Q: The starting design is an antibody Fv against the HTH-type transcriptional regulator IscR.

Target: MLISTKGRYALRVMIDLAEHQADGFIPLRTIAQRQGISEKYLESIIKLLVKAKLLAGLRGKGGGYRLTMAPEQYTVGSILRLTEDSMAPVSCLEPGAEVCSRSGECRTLALWRGLDKVISDYLNGVTLADLMHTDPEGFDYVI

Starting design: VH: EVQLVESGGGLVQPGGSLRLSCAASGYPLDLPFSHWVRQAPGKGLEWVARVNSDSGSTSYNQKFKGRFTLSVDNSKNTAYLQMNSLRAEDTAVYYCARQRPYWWGQGTLVTVSS VL: DIQMTQSPSSLSASVGDRVTITCRSSQSVKLLVRKNSLHWYQQKPGKAPKLLIYTASRLGSGVPSRFSGSGSGTDFTLTISSLQPEDFATYFCSQDLLYPVTFGQGTKVEIK

Predicted structure:
Amino acid sequence: MLISTKGRYALRVMIDLAEHQADGFIPLRTIAQRQGISEKYLESIIKLLVKAKLLAGLRGKGGGYRLTMAPEQYTVGSILRLTEDSMAPVSCLEPGAEVCSRSGECRTLALWRGLDKVISDYLNGVTLADLMHTDPEGFDYVI
Amino acid sequence: EVQLVESGGGLVQPGGSLRLSCAASGYPLDLPFSHWVRQAPGKGLEWVARVNSDSGSTSYNQKFKGRFTLSVDNSKNTAYLQMNSLRAEDTAVYYCARQRPYWWGQGTLVTVSS
Amino acid sequence: DIQMTQSPSSLSASVGDRVTITCRSSQSVKLLVRKNSLHWYQQKPGKAPKLLIYTASRLGSGVPSRFSGSGSGTDFTLTISSLQPEDFATYFCSQDLLYPVTFGQGTKVEIK
């Protein structure tokens, strides 16, 4: 049930690229510096995101990474499905979980299944655009 | 680009049934929310239902009082709207849509008339 | 349900005019991370709706920069800074913070 460090960092990387989308392809080092993530660990996350086609890479000078779609086309649920082994609220709902000896008689199973659906609806209903910085005005103040 | 293609519209008598389909194609998008939205001739937009294909969770506009059932076939990337006990006021163009909704199909006309 | 009220219901304007359409929700359409779950669509006659503005102020893909959105909470505005002939259409707002998803009644823009 806990969201992993990989999941949290993947979301931060995706938000960073969304907020800097106008800059084109962004070098891995730049993302790592902005997010405070080691380049090696970031590379493993980006490899996963590129394999899933959520990011595109360009090799060479002026290369880097960018989103493949507009920020409103990504959901938190879709990103976390790549990074998390399970989103189940209890262990007996995890994929590959051992059969609960009382699953047919468990009075709380319907409760946990309901929570699982609520979690899925919530995370799949939050877009990357929802997580981007809401800048009400892009103006400079001179004091 | 994602394309959404509705089908299954047509003329049906009051009390009849019709099943609409929405096939998605184009870029592979993991967008689990599929919606149906309708528009009566000369009228505004009215949301019908949504399904979360990740969980199977559904939400319906209560105006239809259980006459409509939304389902998905993930293997075909297709959403279905089963409409039963149709009435003249159900005459509309029915659009399928994805996300919040951001992507829209072209619509399919349903006419309910005796 | 969150009611969405657009104003005006219709308008006529000349090419080059600045056009402003408002949308008001019966309650706030932002909650926690779901910031301003308010969207604008353009619908041309005989066509499906097309996303113009999402989350109150962000331009949809391929939307000309003459379109802009503003507002927060319950009061929102779509602005066309210099009306073009291809902008003849009906414009809708929507909210998707809470189900059912609801739409404004629409604003028909006619080019004089």
């Amino acid at each position: 049930m806990l969201i992993s460090t990989k999941g949290r960092y993947a979301l931060r990387v995706m938000i960073d690229l969304a907020e800097h989308q106008a800059d084109g392809f962004i070098p891995l080092r730049t993302i790592a510096q902005r997010q405070g993530i080691s380049e090696k660990y970031l590379e493993s996350i980006i490899k996963l995101l590129v394999k899933a086609k959520l990011l595109a890479g360009l090799r060479g000078k002026g290369g880097g990474y960018r989103l493949t779609m507009a920020p409103e086309q990504y959901t938190v649920g879709s990103i976390l499905r790549l990074t998390e082994d399970s989103m189940a609220p209890v262990s007996c709902l995890e994929p590959g979980a051992e059969v609960c000896s009382r699953s047919g008689e468990c009075r709380t199973l319907a409760l946990w299944r309901g929570l699982d659906k609520v979690i899925s609806d919530y995370l799949n209903g939050v877009t990357l655009a929802d997580l981007m910085h809401t800048d009400p005005e892009g103006f400079d103040y001179v004091i | 680009e994602v394309q959404l293609v509705e089908s299954g519209g047509g003329l049906v008598q009051p009390g009849g049934s019709l099943r609409l389909s929405c096939a998605a194609s184009g870029y592979p998008l993991d967008l689990p929310f599929s919606h149906w939205v309708r528009q009566a001739p000369g009228k505004g937009l009215e949301w019908v239902a949504r399904v979360n294909s990740d969980s199977g969770s559904t939400s319906y506009n209560q105006k239809f009082k259980g006459r409509f059932t939304l389902s998905v076939d993930n293997s075909k990337n297709t959403a279905y709207l089963q409409m039963n006990s149709l009435r003249a006021e159900d005459t509309a163009v029915y659009y399928c849509a994805r996300q919040r909704p951001y992507w829209w199909g072209q619509g399919t006309l349903v006419t309910v008339s005796s | 349900d969150i009611q969405m009220t657009q104003s005006p219901s219709s308008l006529s304007a000349s090419v080059g005019d600045r056009v402003t359409i408002t949308c008001r929700s019966s309650q706030s359409v932002k909650l926690l991370v779901r910031k301003n779950s308010l969207h604008w669509y353009q619908q041309k006659p005989g066509k499906a709706p097309k996303l113009l503005i999402y989350t109150a102020s962000r331009l949809g893909s391929g939307v000309p920069s003459r379109f802009s959105g503003s507002g927060s909470g319950t009061d929102f505005t779509l602005t066309i800074s210099s009306l073009q002939p291809e902008d003849f259409a009906t414009y809708f707002c929507s909210q998707d913070l809470l189900y059912p998803v609801t739409f404004g009644q629409g604003t028909k823009v006619e080019i004089k």

How does it sit?

A: All structures and effects here are computational predictions, with no binding measured. Numbering is sequential along each chain; residues marked heavy or light are the antibody's, and all others are the target's. Heavy CDR-H1 and CDR-H2 cover the helix bearing Lys117, Ser120, Asp121 and Asn124. CDR-H3 reaches Glu72, Gln73 and Asp130, while light CDR-L1 lies along Gly125 to Thr134.

Q: What does heavy p.Ser55Ala with light p.Val33Thr/p.Arg34His do?

A: Heavy Ser55 rests on Lys117, and light Val33 on Val126 and Leu131. Light Arg34 pairs with Asp130 and hydrogen-bonds to the Gly125 backbone. The calculation disfavors the variant and finds no reliable placement. Shortening the arginine and putting a hydroxyl against hydrophobic residues may both contribute.

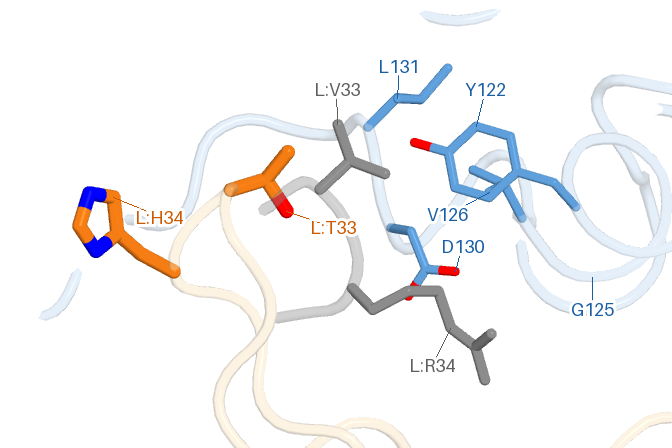
Light p.Val33Thr/p.Arg34His laid onto the parent's pose near Val126 and Asp130, with old side chains gray, new ones orange and target residues blue. Only one of the repeated predictions is pictured each time, with dashes for its possible hydrogen bonds; a bond that most other predictions lack is treated as absent in the text.

Q: And heavy p.Leu31Arg/p.Asp54Leu/p.Arg100Tyr with light p.Lys35Tyr?

A: Heavy Leu31 grazes Gln73 and Thr75, heavy Asp54 and heavy Arg100 form salt bridges with Arg81 and Asp130 respectively, and light Lys35 hydrogen-bonds to Met132 and Thr134. Computed binding goes down. The docking is uncertain, plausibly because two charge pairs disappear together.

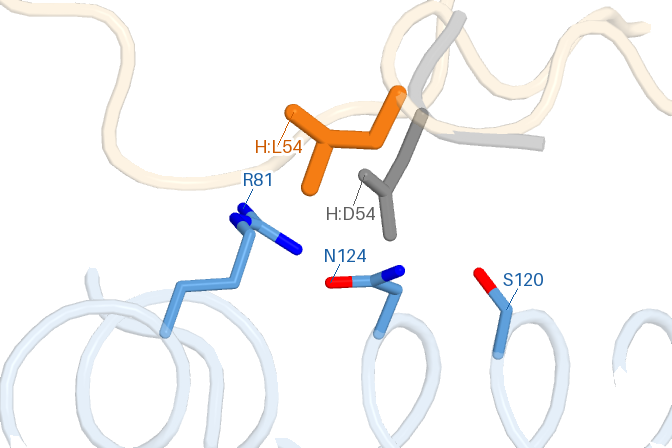
Heavy p.Asp54Leu laid onto the parent's pose, with Arg81, Ser120 and Asn124.

Q: What about heavy p.Leu29Trp/p.Asp30Leu?

A: In CDR-H1, heavy Leu29 lies against Met69 and heavy Asp30 only brushes Arg81. The pair is predicted to stabilize the complex and enters the parent sequence. Heavy Trp29 meets Leu54, while heavy Leu30 contacts Leu54, Met69 and Tyr74 and makes a backbone hydrogen bond to Thr75. Nearby, heavy Tyr27 gains Lys53 and Met69. This largely nonpolar patch probably suits hydrophobic side chains better than a carboxylate.

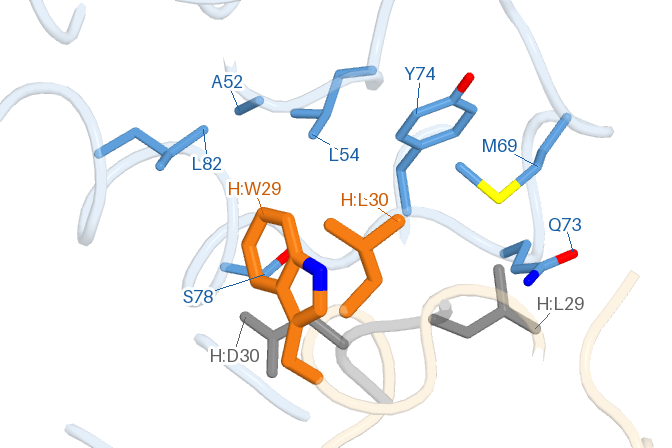
Heavy p.Leu29Trp/p.Asp30Leu with Leu54, Met69 and Tyr74.

Q: How does heavy p.Pro32Leu/p.Arg50Lys/p.Ser57Tyr with light p.Tyr54Ile fare?

A: Heavy Pro32 sits on Asn124, heavy Arg50 and heavy Ser57 both bond to Asp121, and light Tyr54, in the framework, hydrogen-bonds to Glu72. The combination is expected to hurt. Heavy Tyr57 reaches Asp116, but heavy Lys50 scarcely meets Asp121, heavy Leu32 leaves Asn124, and light Ile54 cannot hydrogen-bond through its side chain. The new contacts apparently fail to repay these losses.

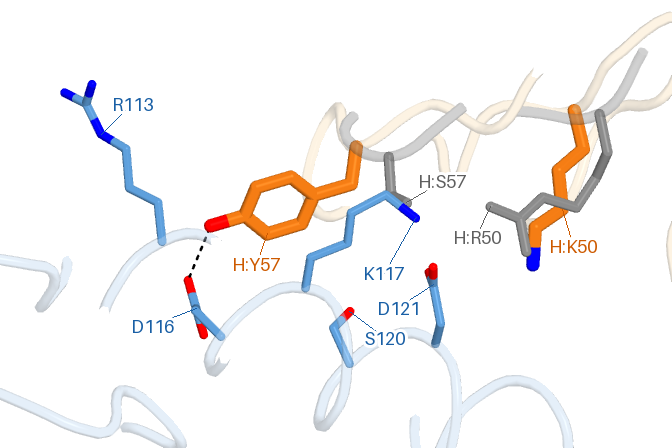
Heavy p.Arg50Lys/p.Ser57Tyr with Asp116, Lys117 and Asp121.

Q: Take heavy p.Leu30Asp/p.Tyr102Phe with light p.Val33Ile/p.Lys35Arg.

A: Heavy Leu30 covers the Leu54 patch, heavy Tyr102 touches Glu72, and light Val33 touches Val126. In this parent, light Lys35 contacts Thr134 and pairs with Asp140. The variant is strongly disfavored by the calculation, with no dependable pose. Returning a charge to the nonpolar patch is one possible cause.

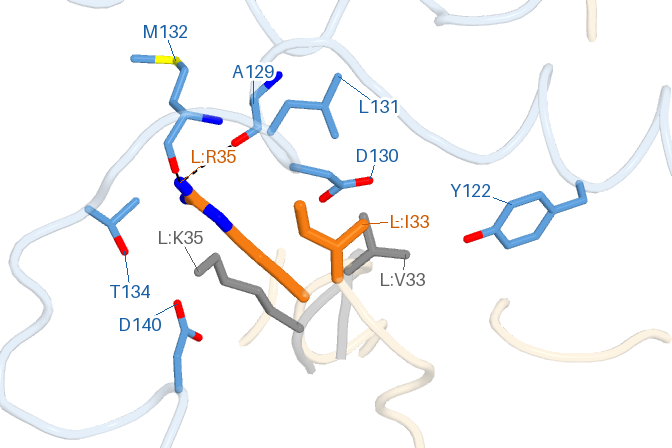
Light p.Val33Ile/p.Lys35Arg with Asp130, Thr134 and Asp140.

Q: And light p.Val33Ile/p.Lys35Arg alone?

A: The same contacts with Val126, Thr134 and Asp140 are at stake. Computed binding falls sharply, and the placement is again uncertain. These two conservative replacements thus suffice for a large predicted loss in this parent, though the contacts do not explain why.

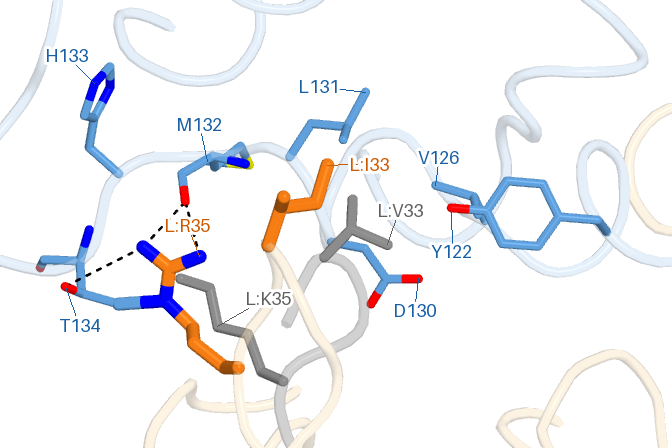
Light p.Val33Ile/p.Lys35Arg with Val126, Leu131 and Thr134.

Q: What happens with light p.Leu31Thr/p.Arg34Gly/p.Lys35Arg/p.Asn36Tyr?

A: Within CDR-L1, light Leu31 and light Asn36 have no lasting contact, light Arg34 bonds to the Gly125 backbone, and light Lys35 pairs with Asp140. The calculation favors this set, which is carried forward. Light Arg35 now hydrogen-bonds to the backbone of Asp130 and Met132, and light Arg58 also bonds to Met132. Light Thr31 and light Gly34 make no steady contact, and light Tyr36 skims Glu137. The flexible glycine may let the arginine reach backbone carbonyls, but no replacement is isolated.

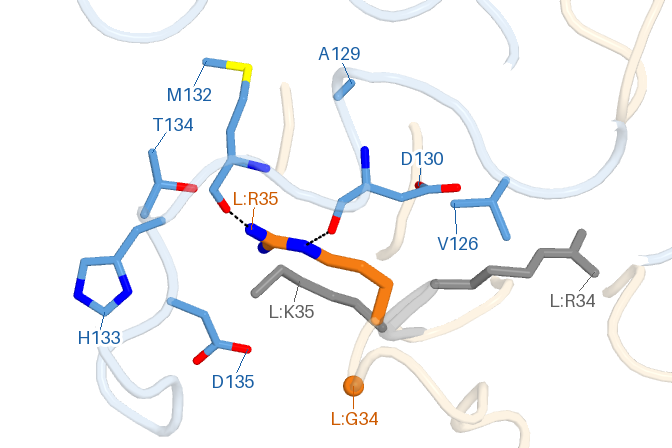
Light p.Arg34Gly/p.Lys35Arg with Asp130 and Met132.

Q: What of light p.Leu32Phe/p.Arg58Glu?

A: Light Leu32 grazes Tyr122, and light Arg58, in CDR-L2, hydrogen-bonds to the backbone of Ala129 and Met132. The pair is predicted to destabilize the complex. Light Phe32 gains Tyr122, Val142 and a backbone bond with Asp140, but light Glu58 loses touch with the target. Glutamate cannot donate hydrogen bonds to carbonyls, which may outweigh the added packing.

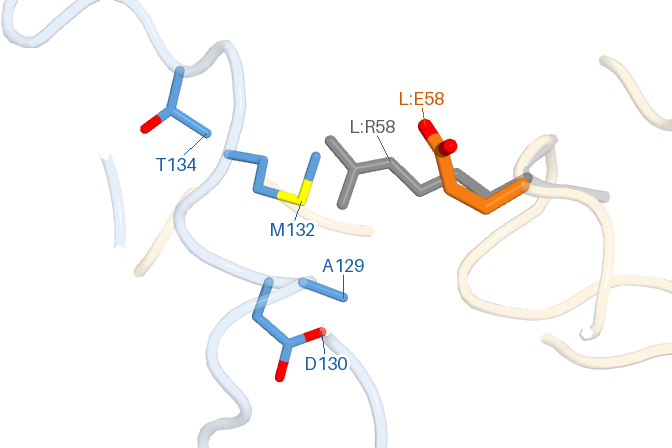
Light p.Arg58Glu with Ala129 and Met132.

Q: And heavy p.Leu31Ser/p.Ser57Glu?

A: Heavy Leu31 leans on Gln73, while heavy Ser57 touches Lys117 and hydrogen-bonds to Asp121. This is expected to hurt badly, and no clear pose emerges. Glutamate could be repelled by Asp121, and serine offers Gln73 less surface than leucine.

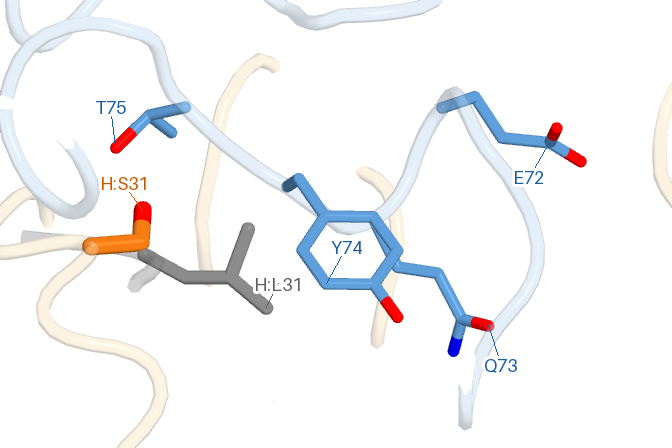
Heavy p.Leu31Ser with Gln73 and Thr75.

Q: Consider heavy p.Leu31Ala/p.Phe33Met/p.Asp54Asn with light p.Tyr36Arg.

A: Heavy Leu31 contacts Gln73, heavy Phe33 spans Asp121, Asn124 and Gly125, heavy Asp54 pairs with Arg81, and light Tyr36 brushes Glu137. Computed binding drops steeply, leaving the docking unresolved. Losing both a flat ring against the helix and the charge facing Arg81 is a plausible explanation.

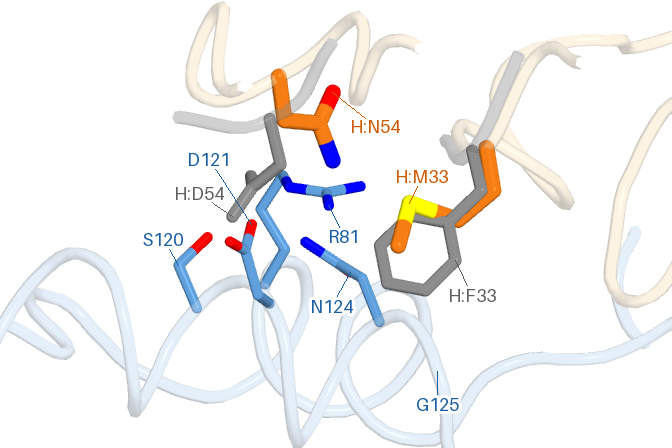
Heavy p.Phe33Met/p.Asp54Asn with Arg81, Asp121 and Asn124.

Q: What does light p.Val33Ile do by itself?

A: Light Val33 currently rests on Leu131. The replacement is expected to help and joins the parent sequence. Light Ile33 contacts Val126, where its extra carbon may improve the fit. Together with light Arg35 it was strongly disfavored before the loop's other replacements, so its effect seems to depend on its neighbors.

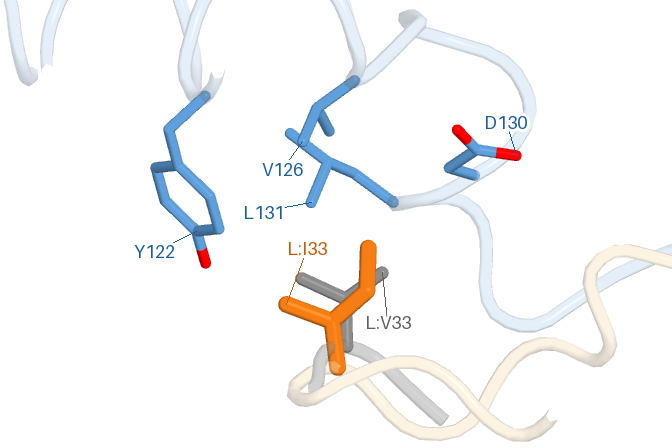
Light p.Val33Ile with Val126 and Leu131.

Q: How about heavy p.Leu31Ser/p.Asn52Tyr with light p.Arg35Tyr/p.Arg58Asn?

A: Heavy Leu31 touches Gln73, heavy Asn52 hydrogen-bonds to Ser120 and Asp121, and the two light arginines hold the backbone at Ala129, Asp130 and Met132. A large destabilization is predicted, without a trustworthy pose. Disturbing hydrogen bonds on both chains probably leaves too little anchorage.

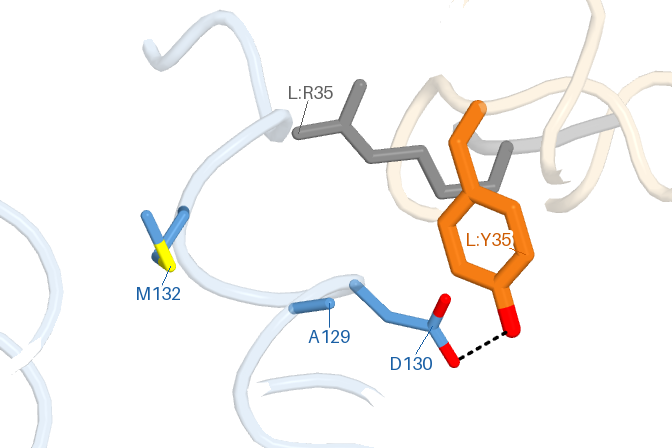
Light p.Arg35Tyr with Ala129, Asp130 and Met132.

Q: And heavy p.Ser57Gln/p.Tyr102Phe with light p.Ile33Lys?

A: Heavy Ser57 bonds to Asp121, heavy Tyr102 lies against Glu72, and light Ile33 against Val126. The calculation heavily disfavors the variant and cannot place it reliably. Lysine would bring a charge to a hydrophobic contact, and glutamine may be too long for the serine's site.

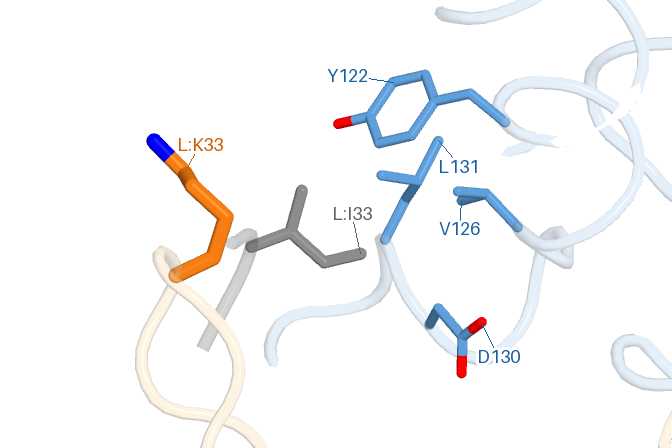
Light p.Ile33Lys laid onto the parent's pose, with Val126 and Leu131.

Q: What follows from heavy p.Arg50Ile with light p.Arg58Asn/p.Leu59Glu?

A: Heavy Arg50 pairs with Asp121, light Arg58 bonds to the Ala129 and Met132 backbone, and light Leu59 has no steady partner. Computed binding goes far down, and the pose is uncertain. Isoleucine cannot form the salt bridge, and asparagine likely lacks the arginine's reach.

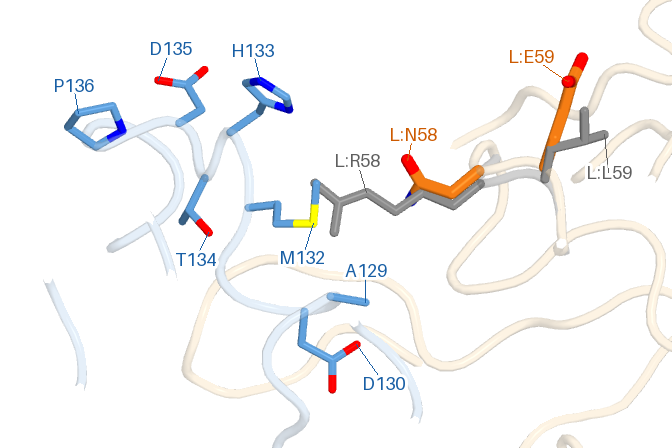
Light p.Arg58Asn/p.Leu59Glu with Ala129 and Met132.

Q: What about heavy p.Ser53Thr/p.Thr58Ile/p.Tyr102Thr?

A: Of these, only heavy Tyr102 touches the target consistently, at Glu72. Predicted binding is essentially unchanged, so the parent sequence stays. None of the new residues makes a steady contact, suggesting that the tyrosine ring is dispensable.

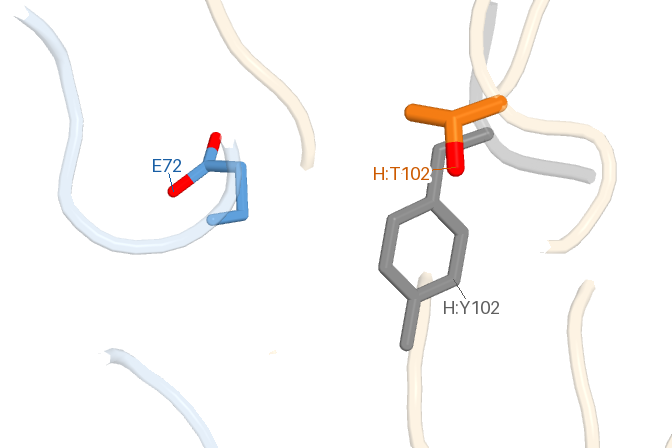
Heavy p.Tyr102Thr with Glu72.

Q: And heavy p.Thr58Ile/p.Gln99His/p.Tyr102Thr?

A: Heavy Thr58 has no regular partner, heavy Gln99 in CDR-H3 hydrogen-bonds to the Asn124 backbone, and heavy Tyr102 contacts Glu72. Computed binding goes up, and all three are kept. Heavy His99 lies against Gly125 and Thr127, heavy Thr102 grazes Glu72, and heavy Ile58 makes no steady contact. Heavy Trp29 also settles against Leu54, Ser78 and Leu82. The histidine ring is the likeliest contributor, since the other two replacements appear in the preceding neutral variant, although that one also changes heavy Ser53.

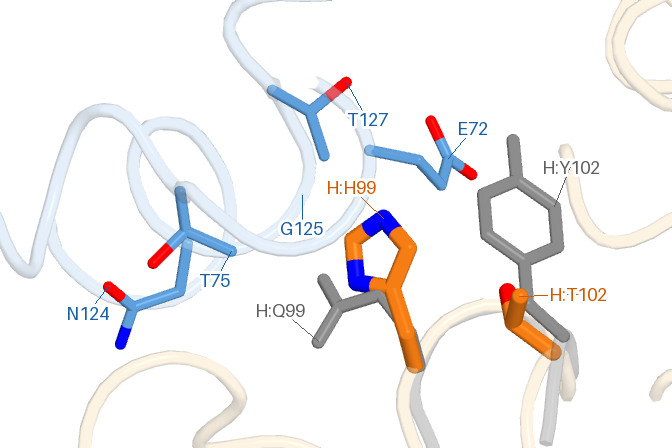
Heavy p.Gln99His/p.Tyr102Thr with Glu72, Gly125 and Thr127.

Q: Which design comes out best overall?

A: That last variant, which the calculation favors far above the start and places with confidence. It carries heavy p.Leu29Trp/p.Asp30Leu/p.Thr58Ile/p.Gln99His/p.Tyr102Thr and light p.Leu31Thr/p.Val33Ile/p.Arg34Gly/p.Lys35Arg/p.Asn36Tyr.

Final design: VH: EVQLVESGGGLVQPGGSLRLSCAASGYPWLLPFSHWVRQAPGKGLEWVARVNSDSGSISYNQKFKGRFTLSVDNSKNTAYLQMNSLRAEDTAVYYCARHRPTWWGQGTLVTVSS VL: DIQMTQSPSSLSASVGDRVTITCRSSQSVKTLIGRYSLHWYQQKPGKAPKLLIYTASRLGSGVPSRFSGSGSGTDFTLTISSLQPEDFATYFCSQDLLYPVTFGQGTKVEIK

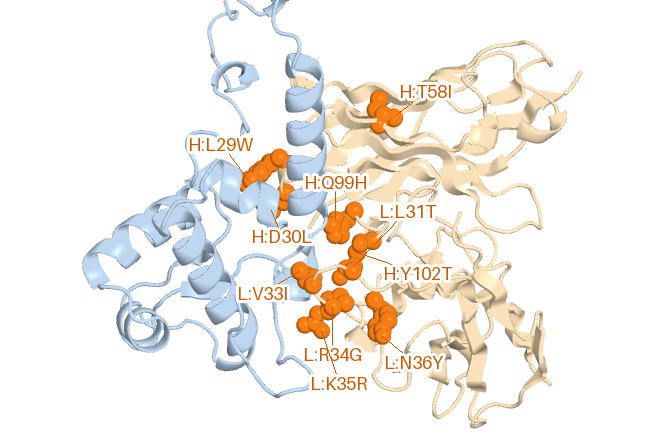
The whole final complex, with the target pale blue, the binder pale orange and side chains differing from the start as orange spheres.

Q: What does this target want from a binder?

A: The predictions favor hydrophobic bulk, as in heavy Trp29 and heavy Leu30, over Leu54, Met69 and Leu82. Along the Asp121 helix they favor the ring of heavy Phe33 and the compact hydrogen-bonding groups of heavy Asn52 and heavy Ser57, with heavy His99 just beyond on Gly125 and Thr127. Complementary charges surround this core: heavy Arg50 for Asp121, heavy Asp54 for Arg81, and heavy Arg100 for Glu72 and Asp130. The backbone from Ala129 to Met132 suits long hydrogen-bond donors, light Arg35 and light Arg58, while Val126 suits an aliphatic residue such as light Ile33.

The predictions argue against breaking those charge pairs, enlarging heavy Ser57, shrinking heavy Leu31 or putting polar groups on the hydrophobic contacts, though this evidence comes from combined replacements. In CDR-L1, even conservative replacements need to be judged together with their neighbors.